Fitting a minibinder to a bacterial DUF86 domain-containing protein

How does a small protein settle against a surface where acidic, basic and nonpolar side chains lie close together? A charge that suits one neighbor may repel the next, and a polar group that gives up water needs a new partner. That was the problem posed by the helices and loops of this site on a bacterial DUF86 domain-containing protein.

The target sequence: MTNLMLIEDKISSIKKYLKILERYKKLSRKEIEQNIDLRGAVERYLYLVTQATIDLAETIIAYKKFRKPTTYSENFDILKEETVISTDLTKNMIDMAGFRNIMTHDYDKLDYKKIYDVLKNKLTDIEKFVKSVSKYLSI

The starting binder, 80 residues long: MLTPAEAEAARLYEIYDKADVEFNLYRFNNALDGPDDPGYDPEKHARLKAAKDEAHRALRAYYDAHFSRDSDFDPRRLPD

In silico complex, binder last:
């Protein structure tokens, strides 16, 4: 499998997770928060899409042989330095990496209104990221 | 089994990771809109951000000093 095919596979995974999450965006915060199965599904797919987005960034960095990151958020600083993504998008993607870290360690300390806000309002940043890297790579 | 350099990089990453989670948890709950957020506390914000940035700088410097650009070692993903 070529490195571009690996990148395309990561993009496909992100799109799959976003499509799954679209179904939960129709629900209210109360409907999700009060149902353990819905909470579990939403939190899992938010983690998976944010992790897949970080993985995509790492795959591009390796493919282009950019400097090596030491943290998950540093991936997006590197892509900004190489003008793959804008400064504004970089800020949003670093926030998404921070959200992913909270979900891994201390998600029960995060206000559920903030988890729901990511579901409703922040997934478009991931879509913008995919569009920006696709344009950069002419795919 | 980690080499001494790998073990140290992993330890530095763990310090960074804890500081990053603490800073972002504070931000997401209290300060996502920055100084205009009612939960914004400039002393706490500066302290948590400084701890995260210092931990990252230490990790970055250690990794650059001890690992080549071609290294497969990833302090974020330890082998089983």
């Amino acid at each position: 499998m070529t490195n571009l095919m690996l990148i395309e596979d990561k993009i496909s995974s992100i799109k799959k997770y976003l499509k799954i999450l679209e179904r939960y965006k129709k629900l209210s915060r109360k409907e999700i928060e009060q149902n353990i199965d819905l909470r579990g599904a939403v939190e899992r797919y938010l983690y998976l899409v944010t992790q897949a987005t970080i993985d995509l960034a790492e795959t591009i960095i390796a493919y282009k042989k950019f400097r090596k990151p030491t943290t998950y958020s540093e991936n997006f600083d590197i892509l900004k330095e190489e003008t793959v993504i804008s400064t504004d998008l970089t800020k949003n993607m670093i926030d998404m990496a921070g959200f992913r870290n909270i979900m891994t360690h201390d998600y029960d300390k995060l206000d559920y209104k903030k988890i729901y806000d990511v579901l409703k309002n922040k997934l478009t940043d991931i879509e913008k990221f995919v569009k920006s890297v696709s344009k950069y790579l002419s795919i | 089994m980690l080499t001494p350099a790998e073990a140290e990089a992993a330890r530095l990453y763990e310090i960074y990771d804890k500081a990053d989670v603490e800073f972002n948890l504070y931000r997401f709950n209290n300060a996502l809109d920055g100084p205009d957020d009612p939960g914004y506390d400039p002393e706490k914000h500066a302290r948590l951000k400084a701890a995260k940035d210092e931990a990252h700088r230490a990790l970055r410097a250690y990794y650059d000093a001890h690992f080549s650009r071609d290294s497969d070692f990833d302090p974020r993903r330890l082998p089983d």

Every structure and every change in binding described here was predicted, and none was measured.

The binder's first helix lay along the target from D95 to D111, its second helix met the stretch from R67 to E74, and its C-terminal loop reached target D55 and E58. Each mutant was made from the best design so far, the parent, and compared with it. Substitutions were always in the binder.

We began with L59Y, in the second helix, where leucine rested against target T70. The substitution was predicted to be neutral and was not kept. Tyrosine only grazed T70, so the larger ring apparently found nothing extra to hold.

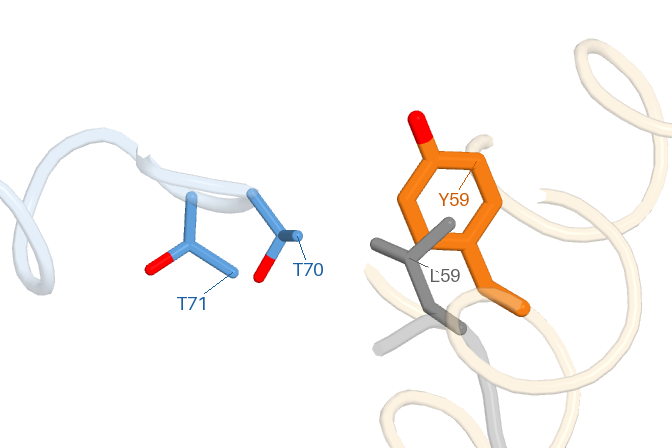
L59Y is shown beside target T70 and T71, with the old side chain gray, the new one orange and target residues blue. The close-ups each come from a single predicted structure, whose polar contacts are dashed; a bond that most other predictions lack is treated as absent in the text.

Y16I+R60A changed both helices. Y16 had touched target T71, while R60 had lain against target T70, near R67, forming a salt bridge with E74 and a hydrogen bond to the K68 backbone. Predicted binding was far weaker. Isoleucine still reached T71, but alanine held nothing, and binder H56 lost its hydrogen bonds to target T70 and E74. The missing arginine was the likelier cause, though it was not tested alone.

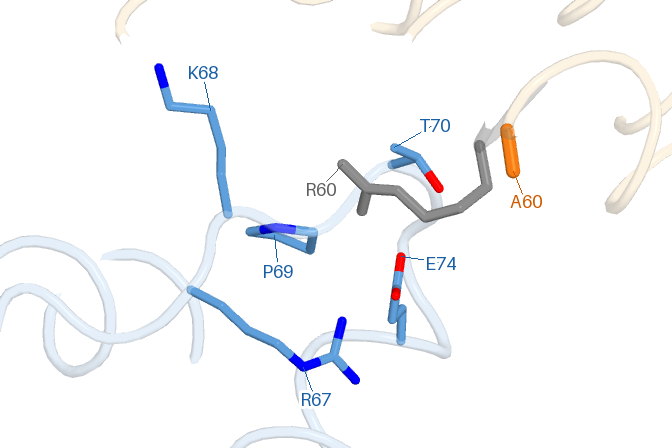
R60A is shown with target R67, K68, T70 and E74.

D74R replaced a loop aspartate that had no lasting contact with the target. This mutant came out ahead in the prediction and became the parent. The arginine lay against target K68 and P69, and binder R77 gained a hydrogen bond to target H105. The added contact presumably outweighed the cost of placing a positive charge beside a lysine.

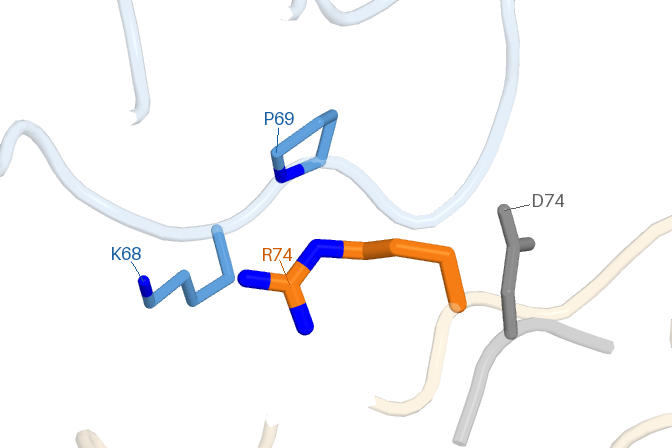
D74R is shown with target K68 and P69.

N29D+R74Q altered that arginine along with a first-helix asparagine that touched target L110 and hydrogen-bonded to the backbone of K109 and D111. Computed binding went down. The binder shifted, glutamine only brushed K68 and P69, and aspartate sat near the like charge of D111. Unlike an amide, a carboxylate cannot donate hydrogen bonds, but either substitution could have contributed.

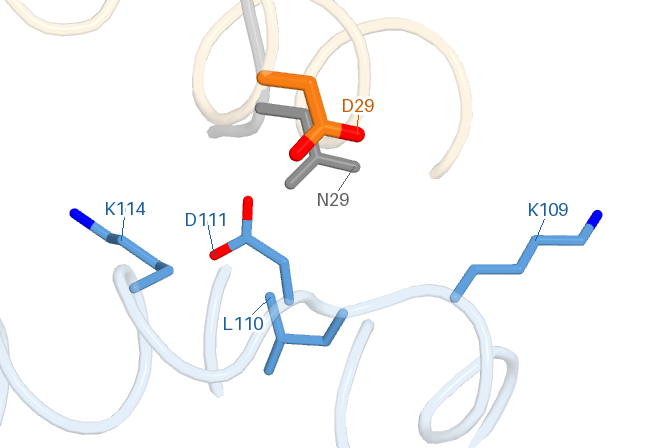
N29D is shown with target K109, L110 and D111.

In V21T+R77Q, the first-helix valine had contacted target N101 and D106, and the loop arginine had bonded to target H105. The pair came out behind in the prediction. Threonine leaned on H105, while glutamine found no steady partner, perhaps for lack of reach.

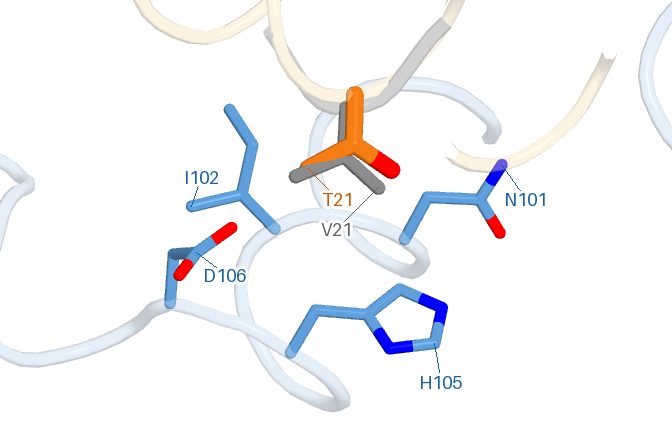
V21T is shown with target N101, H105 and D106.

L25P+R60L replaced a first-helix leucine nestled among target I102, K109 and L110, together with the arginine paired with target E74. It was predicted to be strongly deleterious. The binder could not be placed reliably, leaving no contacts to interpret.

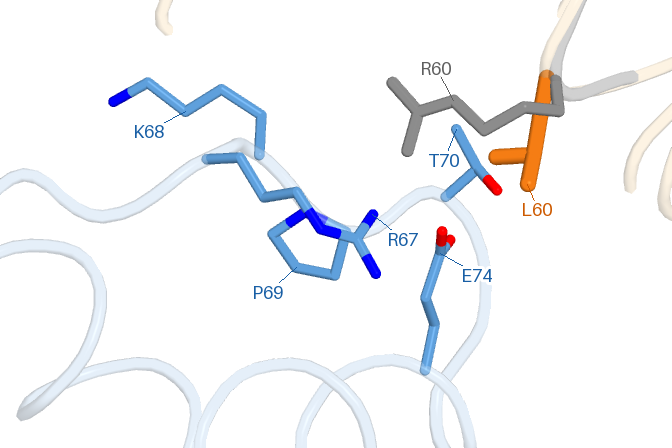
R60L is overlaid on the parent's pose, near target R67, K68 and E74.

L25P alone changed the same leucine and left binder R60 in place. Computed binding fell sharply, so proline was damaging by itself. It still touched target I102 and K109 but lost L110, and binder D17 and V21 let go of target N101. Proline lacks a backbone NH and probably distorted the helix.

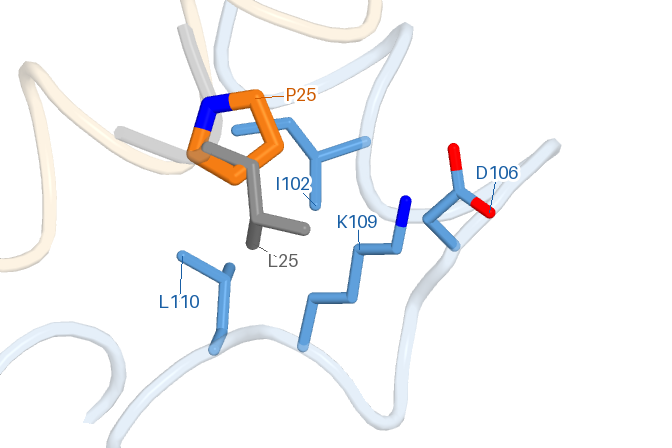
L25P is shown with target I102, K109 and L110.

L25M put a flexible, unbranched side chain against the same patch. Predicted binding was essentially unchanged, and leucine stayed. Methionine preserved the leucine's contacts and added target D106, while gains and losses elsewhere along the helix seemed to cancel.

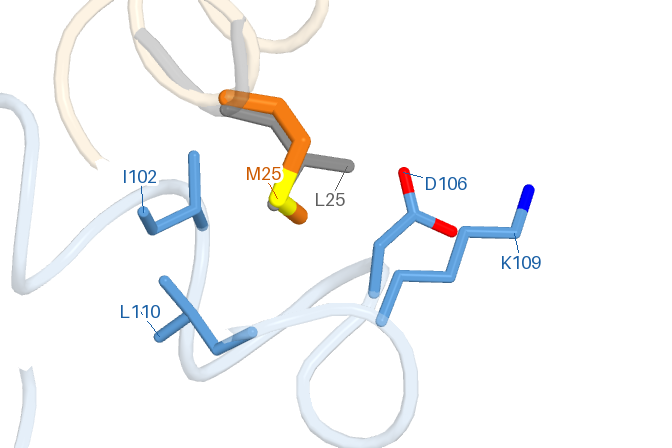
L25M is shown with target I102, D106, K109 and L110.

F28G+R60F exchanged the arginine facing target E74 and a first-helix phenylalanine that covered target D95, F99, I102 and L110. The mutant came out far behind in the prediction. No dependable arrangement of the complex emerged, plausibly because a nonpolar anchor and a salt bridge had been removed at once.

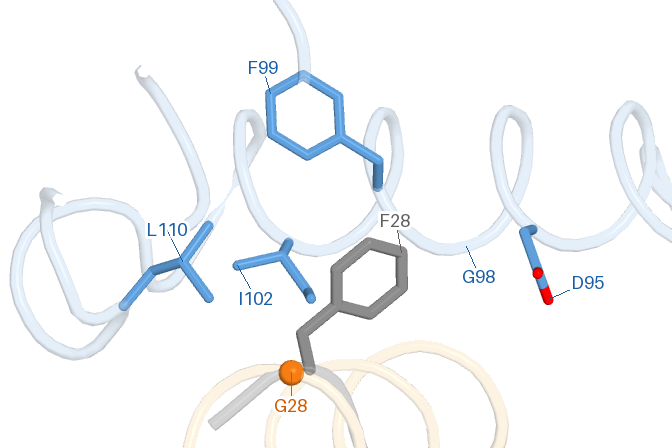
F28G is overlaid on the parent's pose, near target D95, F99, I102 and L110.

N24V+L25Y changed two neighbors, the asparagine against target G98 and I102 and the leucine against I102, K109 and L110. Predicted binding was much weaker. Yet both replacements kept those contacts, and tyrosine added a hydrogen bond to the target D106 backbone. Binder V21 and F28 lost some packing, but the contacts did not explain so large a drop.

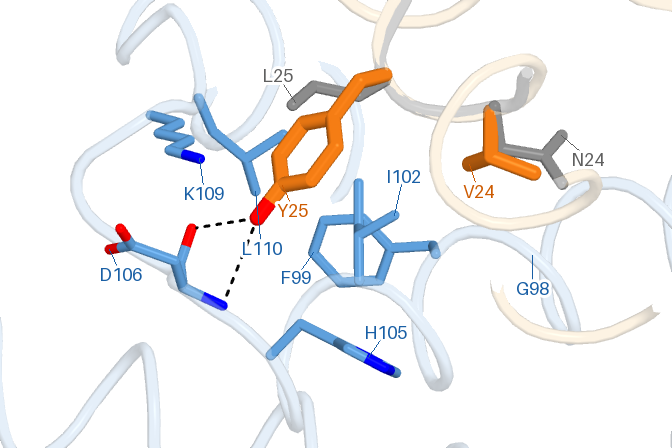
N24V+L25Y is shown with target G98, I102, D106, K109 and L110.

R76H+P79F lay in the C-terminal loop. R76 had a salt bridge to target E58 and a hydrogen bond to Y72, whereas P79 had no regular partner. Computed binding went up, and both substitutions were carried forward. Histidine fitted against target P69 through Y72 and hydrogen-bonded to E58 and the T70 backbone, while binder R77 formed salt bridges with target D55 and E58. Phenylalanine made no steady contact, so the compact, polar ring of histidine seemed the likelier contributor, although the two were never separated.

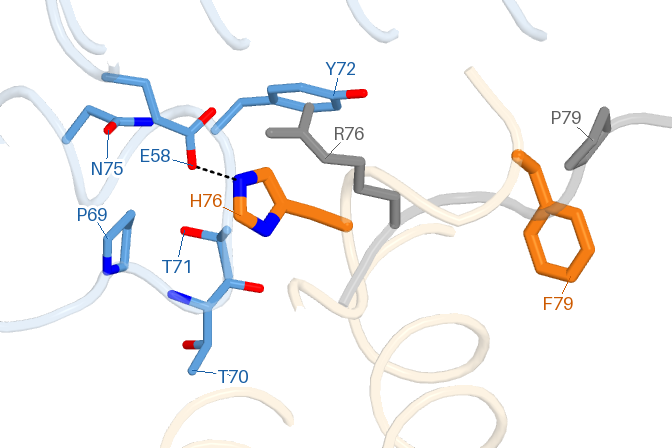
R76H+P79F is shown with target E58 and P69 through Y72.

V21L enlarged a side chain that now touched target N101, H105 and D106. It came out level in the prediction and was not retained. Leucine met I102 and H105, but binder D20 lost its hydrogen bond to N101, suggesting an even trade.

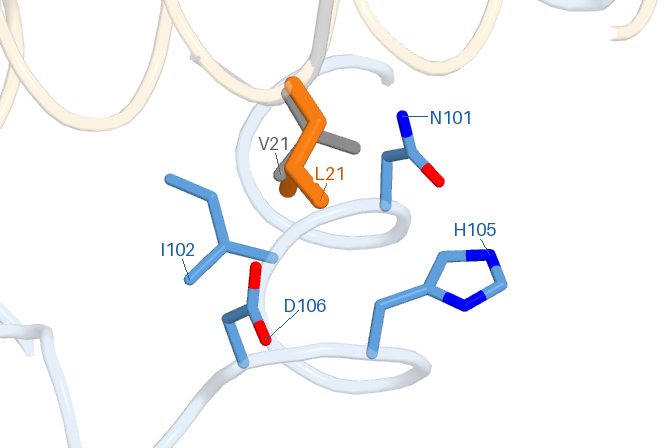
V21L is shown with target N101, I102, H105 and D106.

In D17Q+R60E, the first-helix aspartate had hydrogen-bonded to target N101 and H105, and the arginine had held target E74 and the K68 backbone. Computed binding dropped steeply. Glutamine kept only H105. Glutamate paired with target R67 but faced the negative E74, and binder H56 lost its hydrogen bonds, so the new salt bridge was apparently poor compensation.

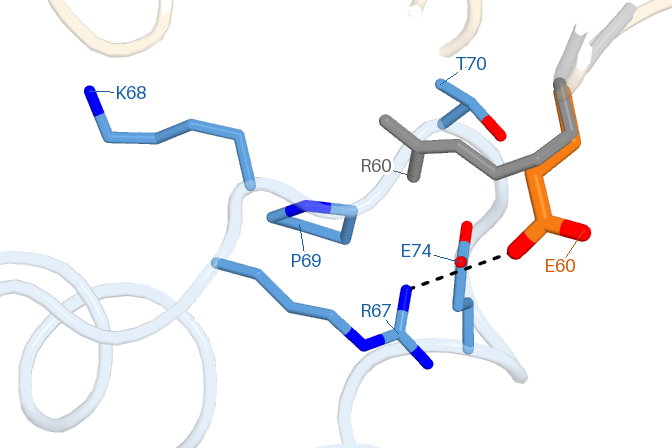
R60E is shown with target R67, K68 and E74.

D70Y+S71K changed a loop aspartate with no stable contact and a serine that skimmed target K68. The pair was predicted to be deleterious. Neither new residue engaged the target any further, and binder R74 traded target K68 for E58. These contacts offered no clear explanation.

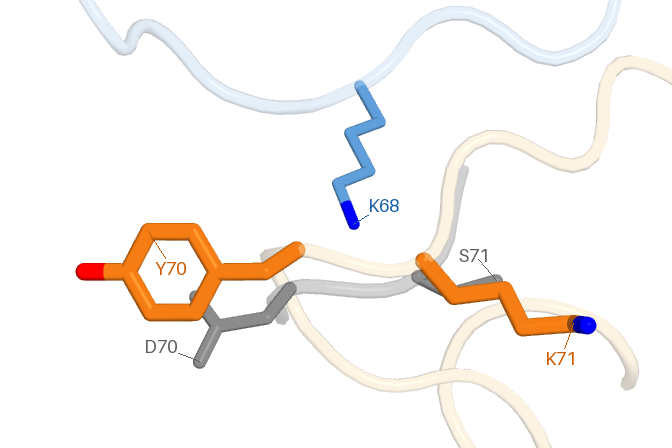
D70Y+S71K is shown with target K68.

R27Y+R74Y replaced two arginines. R27, in the first helix, had formed a salt bridge with target D95 close to K91, and R74 had rested on target K68. Predicted binding was stronger, and this became the parent. Binder Y27 hydrogen-bonded to both K91 and D95, while binder Y74 lay against target E58, K68 and P69 and hydrogen-bonded to K68. Each tyrosine plausibly relieved repulsion from a lysine, though their shares were unknown.

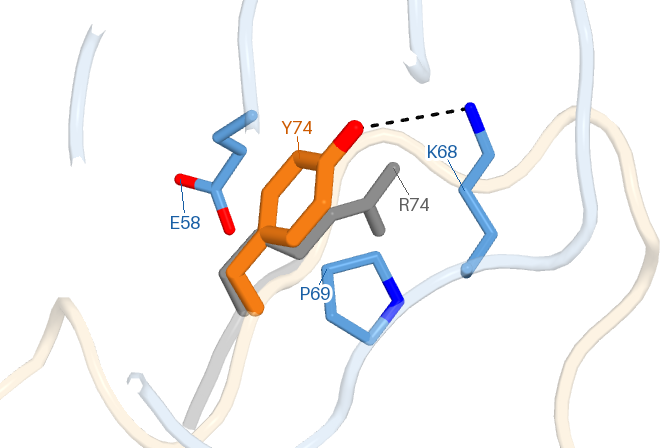
R74Y is shown with target E58, K68 and P69.

In R77Y+D80I, the arginine had bridged target D55 and E58, and the terminal aspartate had bonded to target Y72 and paired with R100. The mutant fell behind in the prediction. Tyrosine hydrogen-bonded to E58, and isoleucine made only glancing contacts. The loss of salt bridges at both positions was the likely cost.

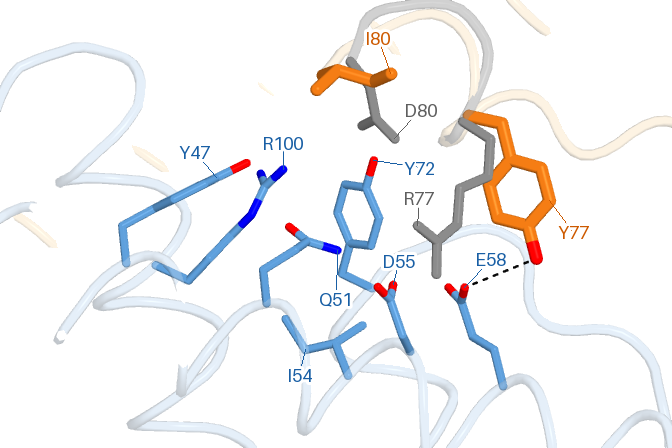
R77Y+D80I is shown with target D55, E58, Y72 and R100.

D37N+L59M involved a loop aspartate just within reach of target K114 and the leucine on target T70. Computed binding decreased. Asparagine had no steady contact and methionine stayed on T70, but binder H56 lost its hydrogen bonds to T70 and E74, hinting at an indirect effect.

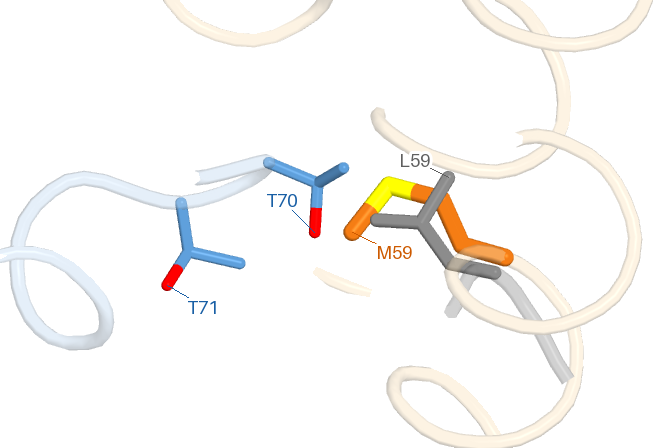
L59M is shown with target T70 and T71.

F28L+R60M replaced the ring over target D95, F99 and I102 and the arginine holding target E74 and the K68 backbone. The prediction put it far behind. Leucine touched F99 and L110, and methionine lay against E74 with neither polar bond. Nonpolar contact alone seemed unable to stand in for one or both original residues.

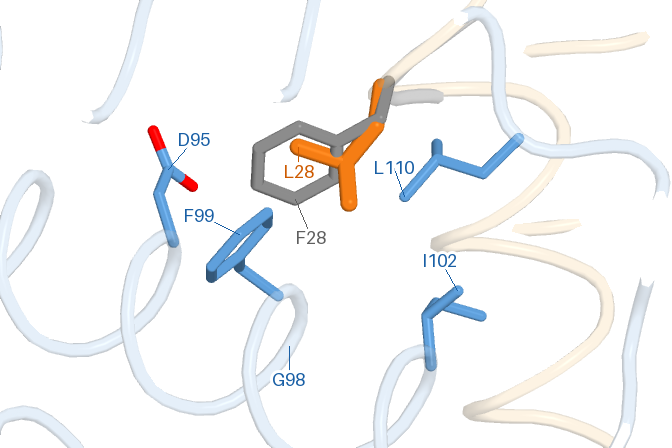
F28L is shown with target D95, F99, I102 and L110.

R77L changed only the arginine that paired with target D55 and E58 and leaned on Y72. Predicted binding was weaker. Leucine kept the Y72 contact without the salt bridges, pointing to the value of positive charge there.

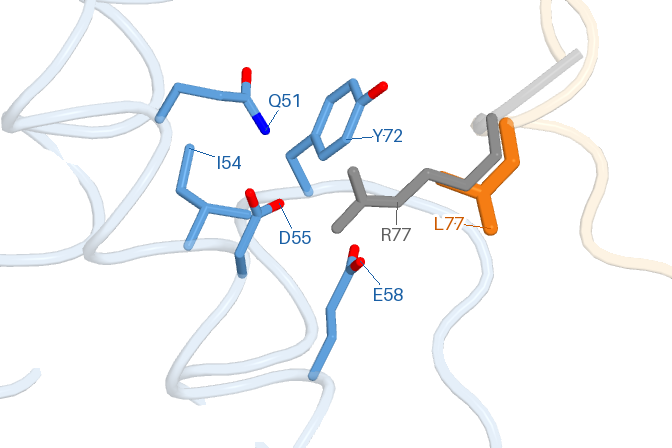
R77L is shown with target D55, E58 and Y72.

The best design overall therefore carried R27Y+D74Y+R76H+P79F, and its predicted binding was far stronger than that of the start, with a confidently modelled interface.

Its sequence: MLTPAEAEAARLYEIYDKADVEFNLYYFNNALDGPDDPGYDPEKHARLKAAKDEAHRALRAYYDAHFSRDSDFYPHRLFD

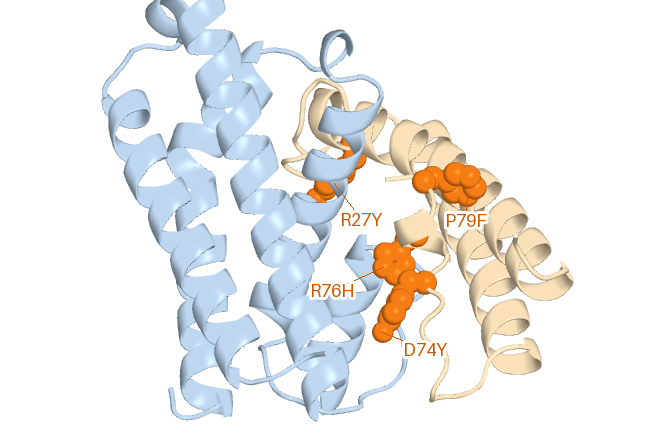
The final complex is shown with the target pale blue, the binder pale orange and the side chains that differ from the start as orange spheres.

What, then, did this target want from a binder? Along the first helix, the predictions favored leucine or methionine at 25 and phenylalanine at 28, over the nonpolar patch around target I102, flanked by hydrogen bonds from binder D17 and N29. On the second helix, they favored binder R60 and H56 facing target E74. Every mutant lacking that arginine came out far behind, though each carried another substitution too.

Beside target K91 and K68, the predictions preferred tyrosines to arginines at binder 27 and 74, tested together. In the binder's loop they favored histidine at 76, introduced alongside F79, and arginine at 77 for the target's acidic D55 and E58. They argued against proline at 25, the N24V+L25Y pair and, less directly, acids facing target E74 or D111. Positive charge fared best in the predictions where it met the target's acids, and a hydrogen-bonding ring where it met the charged ends of lysines.